Nanobody substitutions at a charged surface of SixA

The site on SixA, a bacterial phosphohistidine phosphatase, mixes acidic and basic side chains with exposed rings. A nanobody binding there has to cover the nonpolar patches while finding partners for the charges it takes out of water. All structures and binding effects described here are model predictions, not experimental findings.

Target sequence: MRELYLLRHAKSSWDDPALADHDRPLSGRGERAAPLMGRYMAEQGLFPDHVLVSPARRTRRTWKLLASELGQGYSEAEFHDDIYNASADRLLTLLRQVPDDVARVLLVGHNPGLEDLASSLADEDSDADAAARMREKYPTAALACFEVQEQWSALDHGTACLTRFVVPRALEMDAE

Starting nanobody: EVQLVESGGGLVQAGGSLRLSCVASGITIKYRAIAWYRQPPGNERDWVATITGSHTDYADSVKGRFTVSRDNAKNTLYLQMNSLEPEDTATYYCWDEFREIWGQGTLVTVSS

Folding the sequences together gives this model.
């Protein structure tokens, strides 16, 4: 059984308009949401052993903060240009190249490509409530978790089972 | 073991050029966010430039004069420094953002 975790970067800052998009930092809300999502993943036993991250500042920072909650010794993140503002098709091509012996992949990327990919992957056996919430809105720092039945090279439309869709706001309310 | 080793520093006259190298082992530099920092004598380390994937970013003080690049086959990061000024005198370090690992540094001295 293979698992795929699709994480949208945490909320970025608009405070410095002189920065290029690639270089925008996280907002204060984003800085809080990323470790919250990391704690959720750790508590649920969602430990990726292959991590693919967009090279943008906001995605790198999201991963760094999240990873601090997962502990040490998990596979190092790979920063791939192909993820930065990528289409769903580009993301799918990258995921199909993951070695078949990898069990748990985390990809940290951007909308709309990330949400388009997630919607396309979800099969008819997916959790109906999770799928409905995911299609309604894929906010920053949201996490979609899939079970992948086949090898990575066979990943395609309707080939993964969405089991969870988790947003930071829901976790903030539960933590209180 | 992850290790970053800088070289290429030395004495150069103002207006001159140098190319620094940072050889990495224990990581594949192609997939990393690696930065150059510099520490002027008696001062804190200042950010100079970062390369992540194909994207590069520079401190305002070096834009147009310094260029960061990468040779993936040699697992090596370069800093090409042109139009050097005495204010560029510093020990130069490469730094792996995720592991927060520093190299040993290489000294650049720019004389007037």
């Amino acid at each position: 059984m293979r698992e795929l975790y699709l994480l949208r970067h945490a909320k970025s800052s608009w405070d410095d308009p002189a920065l290029a998009d690639h270089d925008r930092p996280l907002s204060g809300r984003g800085e809080r949401a990323a470790p919250l999502m990391g704690r959720y993943m750790a508590e649920q036993g969602l430990f990726p052993d292959h991590v693919l991250v967009s090279p943008a500042r906001r995605t790198r920072r999201t991963w760094k903060l999240l990873a601090s909650e997962l502990g040490q010794g998990y596979s190092e993140a790979e920063f791939h240009d192909d993820i930065y503002n990528a289409s769903a098709d580009r993301l799918l091509t990258l995921l199909r190249q993951v070695p078949d012996d990898v069990a748990r992949v985390l990809l940290v990327g951007h909308n709309p490509g990330l949400e388009d990919l997630a919607s396309s992957l979800a099969d008819e056996d997916s959790d109906a409530d999770a799928a409905a919430r995911m299609r309604e809105k894929y906010p920053t720092a949201a996490l979609a978790c899939f079970e992948v039945q086949e090898q990575w090279s066979a990943l395609d439309h309707g080939t993964a089972c969405l089991t969870r869709f988790v947003v930071p706001r829901a976790l903030e309310m539960d933590a209180e | 073991e992850v290790q970053l080793v800088e070289s290429g520093g030395g004495l150069v006259q103002a207006g001159g050029s140098l190319r620094l190298s940072c050889v990495a082992s224990g990581i594949t530099i192609k997939y990393r966010a690696i930065a150059w920092y510099r520490q002027p004598p008696g001062n804190e380390r200042d950010w100079v430039a970062t390369i992540t994937g194909s994207h590069t970013d520079y401190a305002d003080s070096v834009k147009g004069r310094f260029t960061v690049s990468r040779d993936n086959a040699k697992n090596t990061l370069y800093l090409q420094m042109n139009s050097l000024e005495p204010e560029d005198t510093a020990t130069y370090y490469c730094w792996d953002e995720f592991r927060e690992i520093w190299g040993q540094g290489t000294l650049v001295t720019v004389s007037s």

Numbering is sequential along each chain rather than by an antibody scheme. Every substitution was in the nanobody, and each round started from the best design so far.

Round 1. Y31N and A33V changed CDR1, where Y31 lay against target E78 and H80 and shared a backbone hydrogen bond with target F79, whose ring touched the binder's A33. Against the starting design, predicted binding was weaker, and the pair was dropped. No reliable pose emerged, so either the lost ring or the bulkier valine could have been responsible.

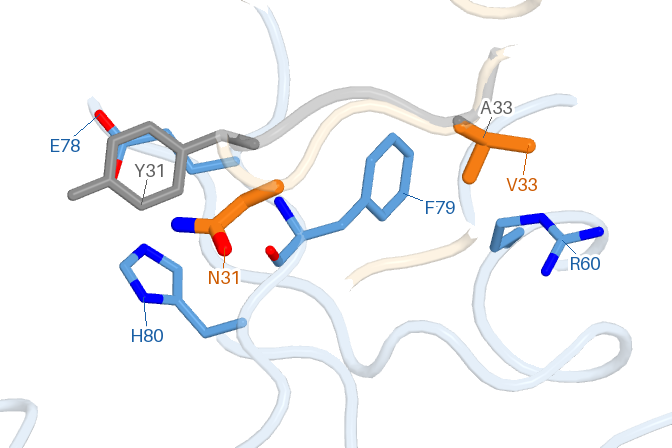
Y31N and A33V laid onto the earlier pose near target E78, F79 and H80, with old side chains gray, new ones orange and target residues blue. Each close-up shows one of several predicted models, with close polar atoms joined by dashes; only those that persist from model to model count as bonds in the text.

Round 2. R32D replaced a CDR1 arginine salt-bridged to target E76, and G53N replaced a CDR2 glycine that just grazed target D81. With both, the target was predicted to be held more weakly, and neither was kept. The binding geometry was uncertain. An aspartate facing E76 would probably be repelled, but the asparagine may also have contributed.

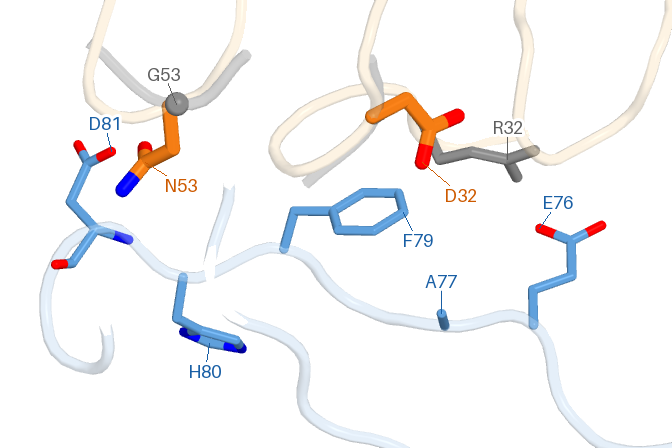
R32D and G53N laid onto the earlier pose, with target E76, F79 and D81.

Round 3. T52K changed a CDR2 threonine that rested on target P55 and F79. As a result, predicted affinity was lost, and threonine stayed. The variant could not be placed with confidence. A long, charged lysine plausibly fitted badly against two nonpolar rings, with target R60 nearby.

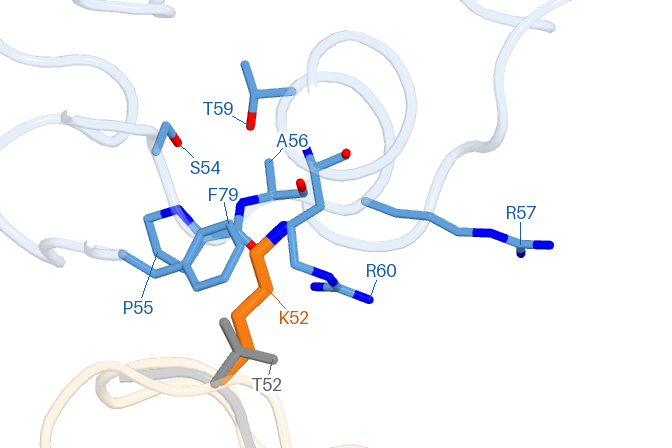
T52K laid onto the earlier pose, with target P55, R60 and F79.

Round 4. G53R put arginine in place of the glycine at the edge of target D81. For this variant, predicted affinity fell, and it was discarded. There was no dependable pose to show a salt bridge. The loop may have needed glycine's small size or backbone freedom, which would also fit round 2.

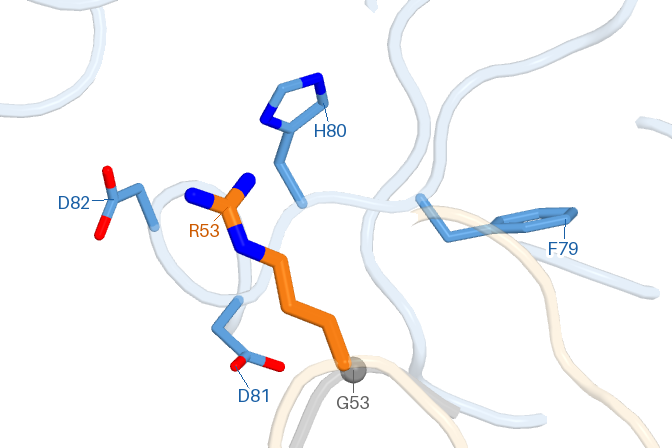
G53R laid onto the earlier pose, with target H80, D81 and D82.

Round 5. G53R returned beside target D81, together with K30R at a CDR1 lysine that had no lasting target contact. Predicted binding went down relative to the best design so far, and both were dropped. The pose was again unresolved. Since G53R was unfavorable alone, this said little about K30R.

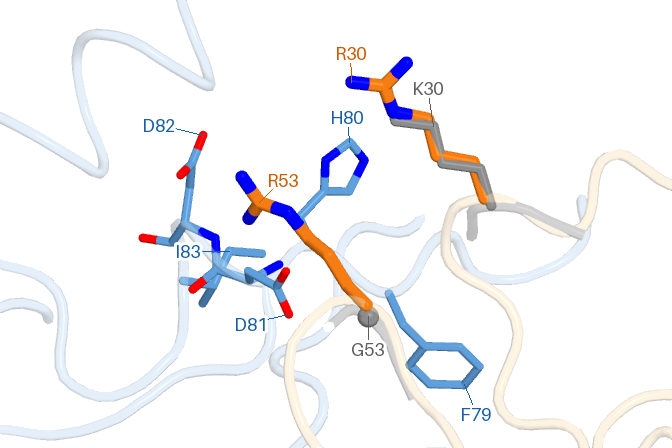
G53R and K30R laid onto the earlier pose, with target F79 through I83.

Round 6. H55F replaced a CDR2 histidine that leaned on target H22 and hydrogen-bonded to both it and target D23. When it was introduced, the modelled complex was tighter, and F55 was carried forward. The phenylalanine gave up the hydrogen bonds but packed against target H22, P55 and Y84. Burial among three rings was apparently worth more than polar contacts that water could also supply.

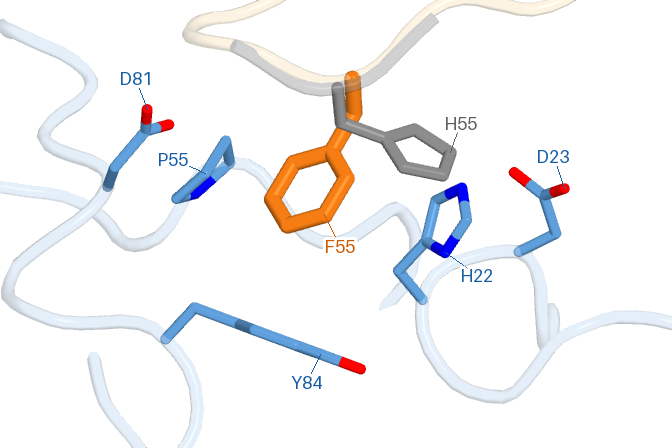
H55F with target H22, D23, P55 and Y84.

Round 7. Y31N removed the ring lying on target E78 and H80, while T52Q lengthened the threonine now touching target P55, R60 and F79. Against the best design so far, predicted binding was far weaker, and neither was retained. No trustworthy pose was found. Both positions had figured in earlier losses, but their shares here could not be separated.

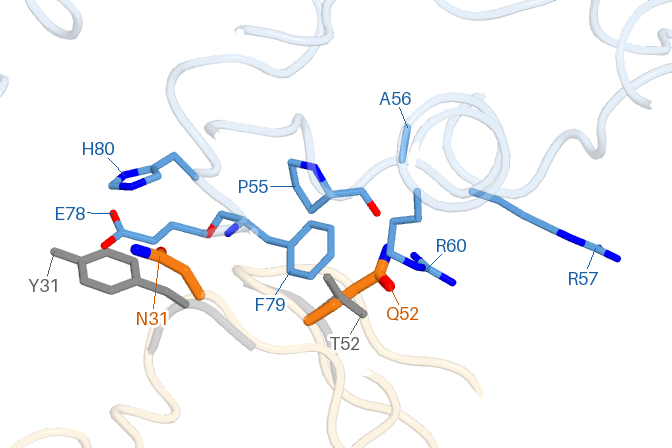
T52Q and Y31N laid onto the earlier pose, with target P55, R60, E78, F79 and H80.

Round 8. R32K exchanged one positive side chain for another at the salt bridge to target E76. With lysine, the target was predicted to be held more tightly, and K32 joined F55. The salt bridge survived, a hydrogen bond to the backbone of target A77 appeared, and the binder's A33 regained its packing on target F79. The compact ammonium group probably let the loop sit closer.

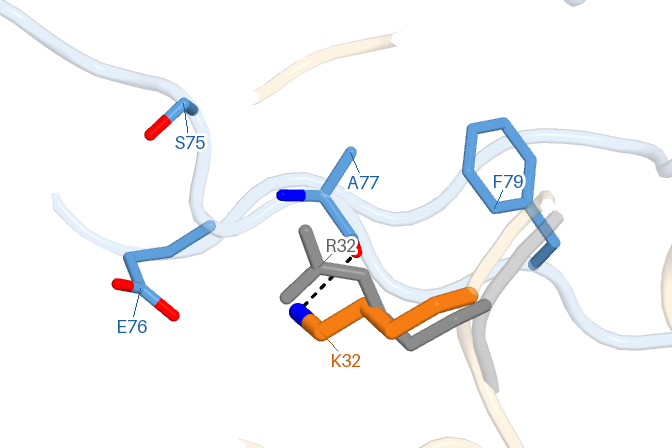
R32K with target E76, A77 and F79.

Round 9. A33L enlarged the alanine resting on target F79. The substitution cost predicted affinity, so alanine remained. Leucine reached target R60 as well as F79, and these contacts alone did not explain the loss. Crowding was one possibility, consistent with the valine-containing variant of round 1.

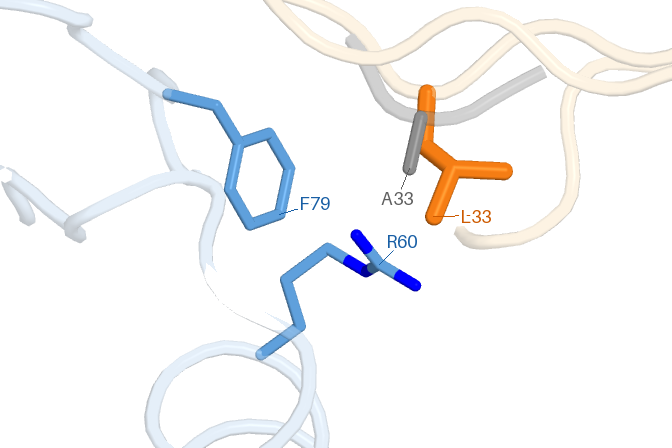
A33L with target R60 and F79.

Round 10. E97K reversed the charge of a CDR3 glutamate that met target K64 through packing, a salt bridge and a backbone hydrogen bond. Predicted affinity fell sharply, and the glutamate was kept. Although the pose was uncertain, repulsion was the likely cause, since lysine would have faced the basic helix bearing target R60, R61 and K64.

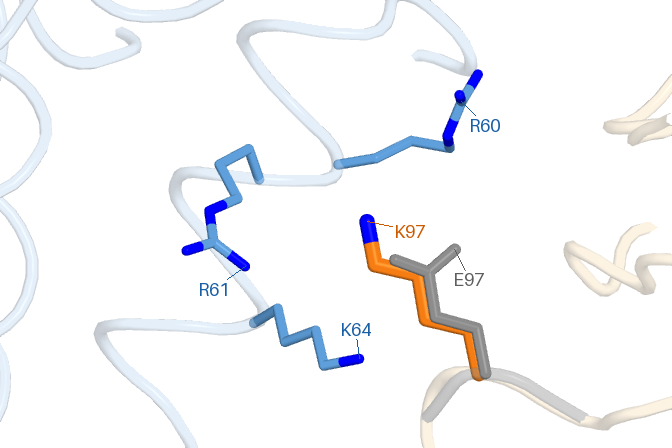
E97K laid onto the earlier pose, with target R60, R61 and K64.

Round 11. S54A removed the hydroxyl from a CDR2 serine that hydrogen-bonded to target D81 through both side chain and backbone. Binding went down in the prediction, and serine stayed. Only the backbone bond remained, suggesting that the hydroxyl's grip on the carboxylate mattered.

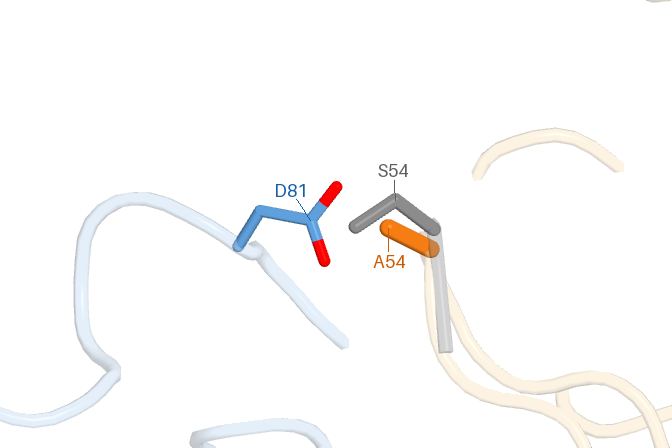
S54A with target D81.

Round 12. D57Y replaced a CDR2 aspartate that was salt-bridged to target R60 but close to the like charge of target D23. With tyrosine introduced, the modelled complex was weaker, and the change was dropped. The ring touched target H22, D23 and R60 and hydrogen-bonded to R60. Those contacts evidently did not compensate, perhaps for the lost salt bridge or the added bulk.

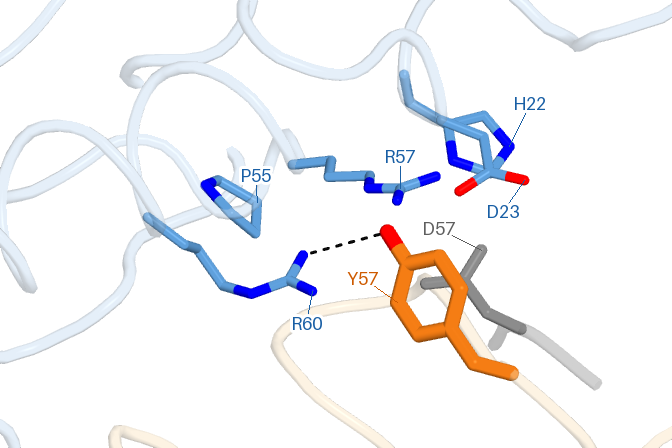
D57Y with target H22, D23 and R60.

Round 13. F98M replaced a CDR3 ring packed against target W63, K64 and F79. Against the best design so far, predicted binding was about equivalent, and the substitution was not adopted. Methionine kept K64 and F79 but lost W63. The binder's salt bridges also shifted: E97 moved from target K64 to R60, E100 took up K64, and D57 lost R60. These gains and losses may have cancelled.

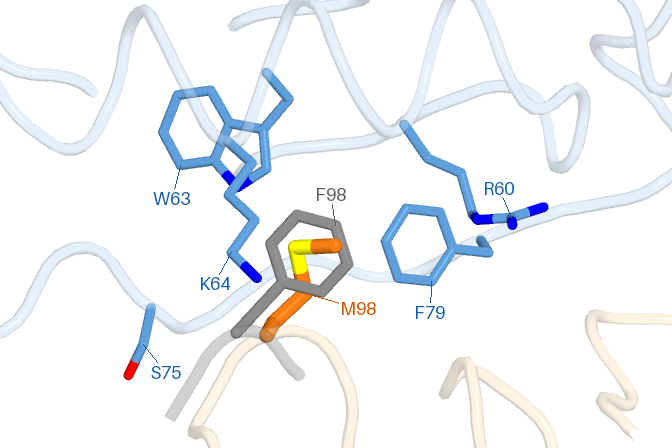
F98M with target R60, W63, K64 and F79.

Round 14. D57T removed the carboxylate between target D23 and R60, while F98M again replaced the ring on target W63, K64 and F79. With the pair, the target was predicted to be held more tightly, and both were carried forward. T57 packed on target D23, and M98 on target R60, K64 and F79. The binder's E97 again paired with R60, and E100 with K64.

Because F98M alone was neutral, D57T probably made the difference, at least alongside methionine. Threonine would have relieved the repulsion from D23 without tyrosine's bulk, at little cost once E97 served R60.

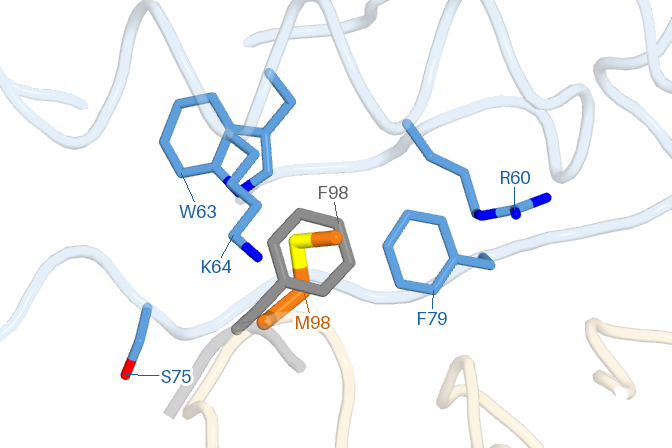
F98M with target R60, W63, K64 and F79.

Round 15. Y31Q replaced the tyrosine on target E78 and H80, and M98Y replaced the methionine against target R60, K64 and F79. Much predicted affinity was lost as a result, and both were discarded. Without a credible pose, the cause stayed open. Every variant lacking Y31 had fared worse, though each carried a second substitution.

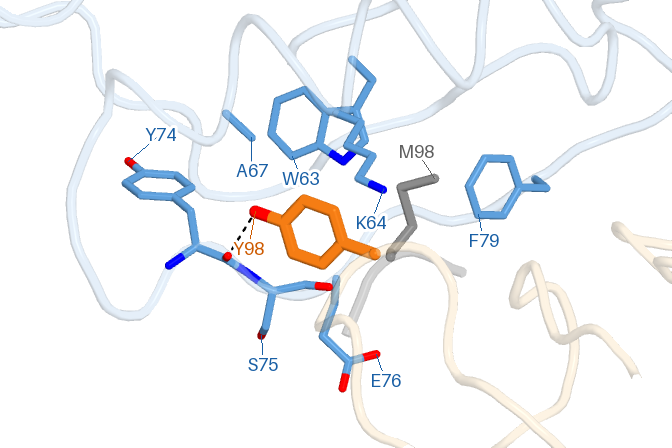
M98Y laid onto the earlier pose, with target W63, K64, E76 and F79.

The best design overall came from round 14 and carried R32K, H55F, D57T and F98M. Its interface was modelled with confidence, and its predicted binding was far better than that of the start.

Final nanobody: EVQLVESGGGLVQAGGSLRLSCVASGITIKYKAIAWYRQPPGNERDWVATITGSFTTYADSVKGRFTVSRDNAKNTLYLQMNSLEPEDTATYYCWDEMREIWGQGTLVTVSS

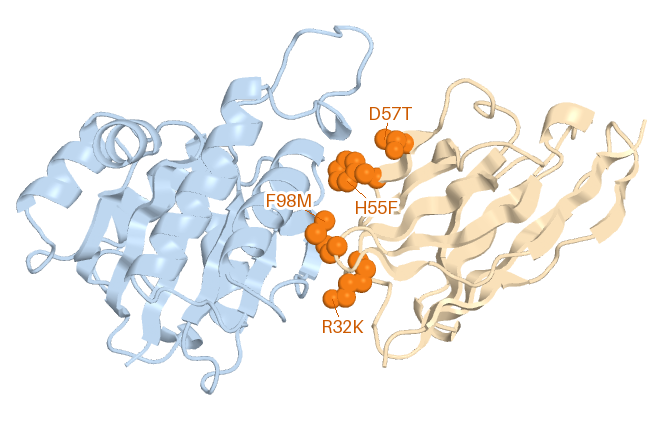
The final complex, with the target pale blue, the binder pale orange and the side chains that differ from the start as orange spheres.

For this target, the predictions favored compact binder residues, A33 and T52, against target F79, with methionine or phenylalanine at binder position 98. They favored a nonpolar ring at binder position 55 among target H22, P55 and Y84. The binder's Y31, lying along the target's E78 to H80 strand, looked worth keeping, although it was never tested alone.

Around this core, the predictions favored matched polar groups: binder K32 at target E76, the binder's S54 hydroxyl at target D81, binder E97 toward target R60 and K64, and a small neutral T57 beside target D23, tested only with M98. The binder's R99 and E100 added salt bridges to target E76 and K64 but were never varied. The changes to avoid were reversing the charge at binder position 97 and probably 32, and adding bulk at 33, 52, 53 or 57, even where a larger side chain made more contacts.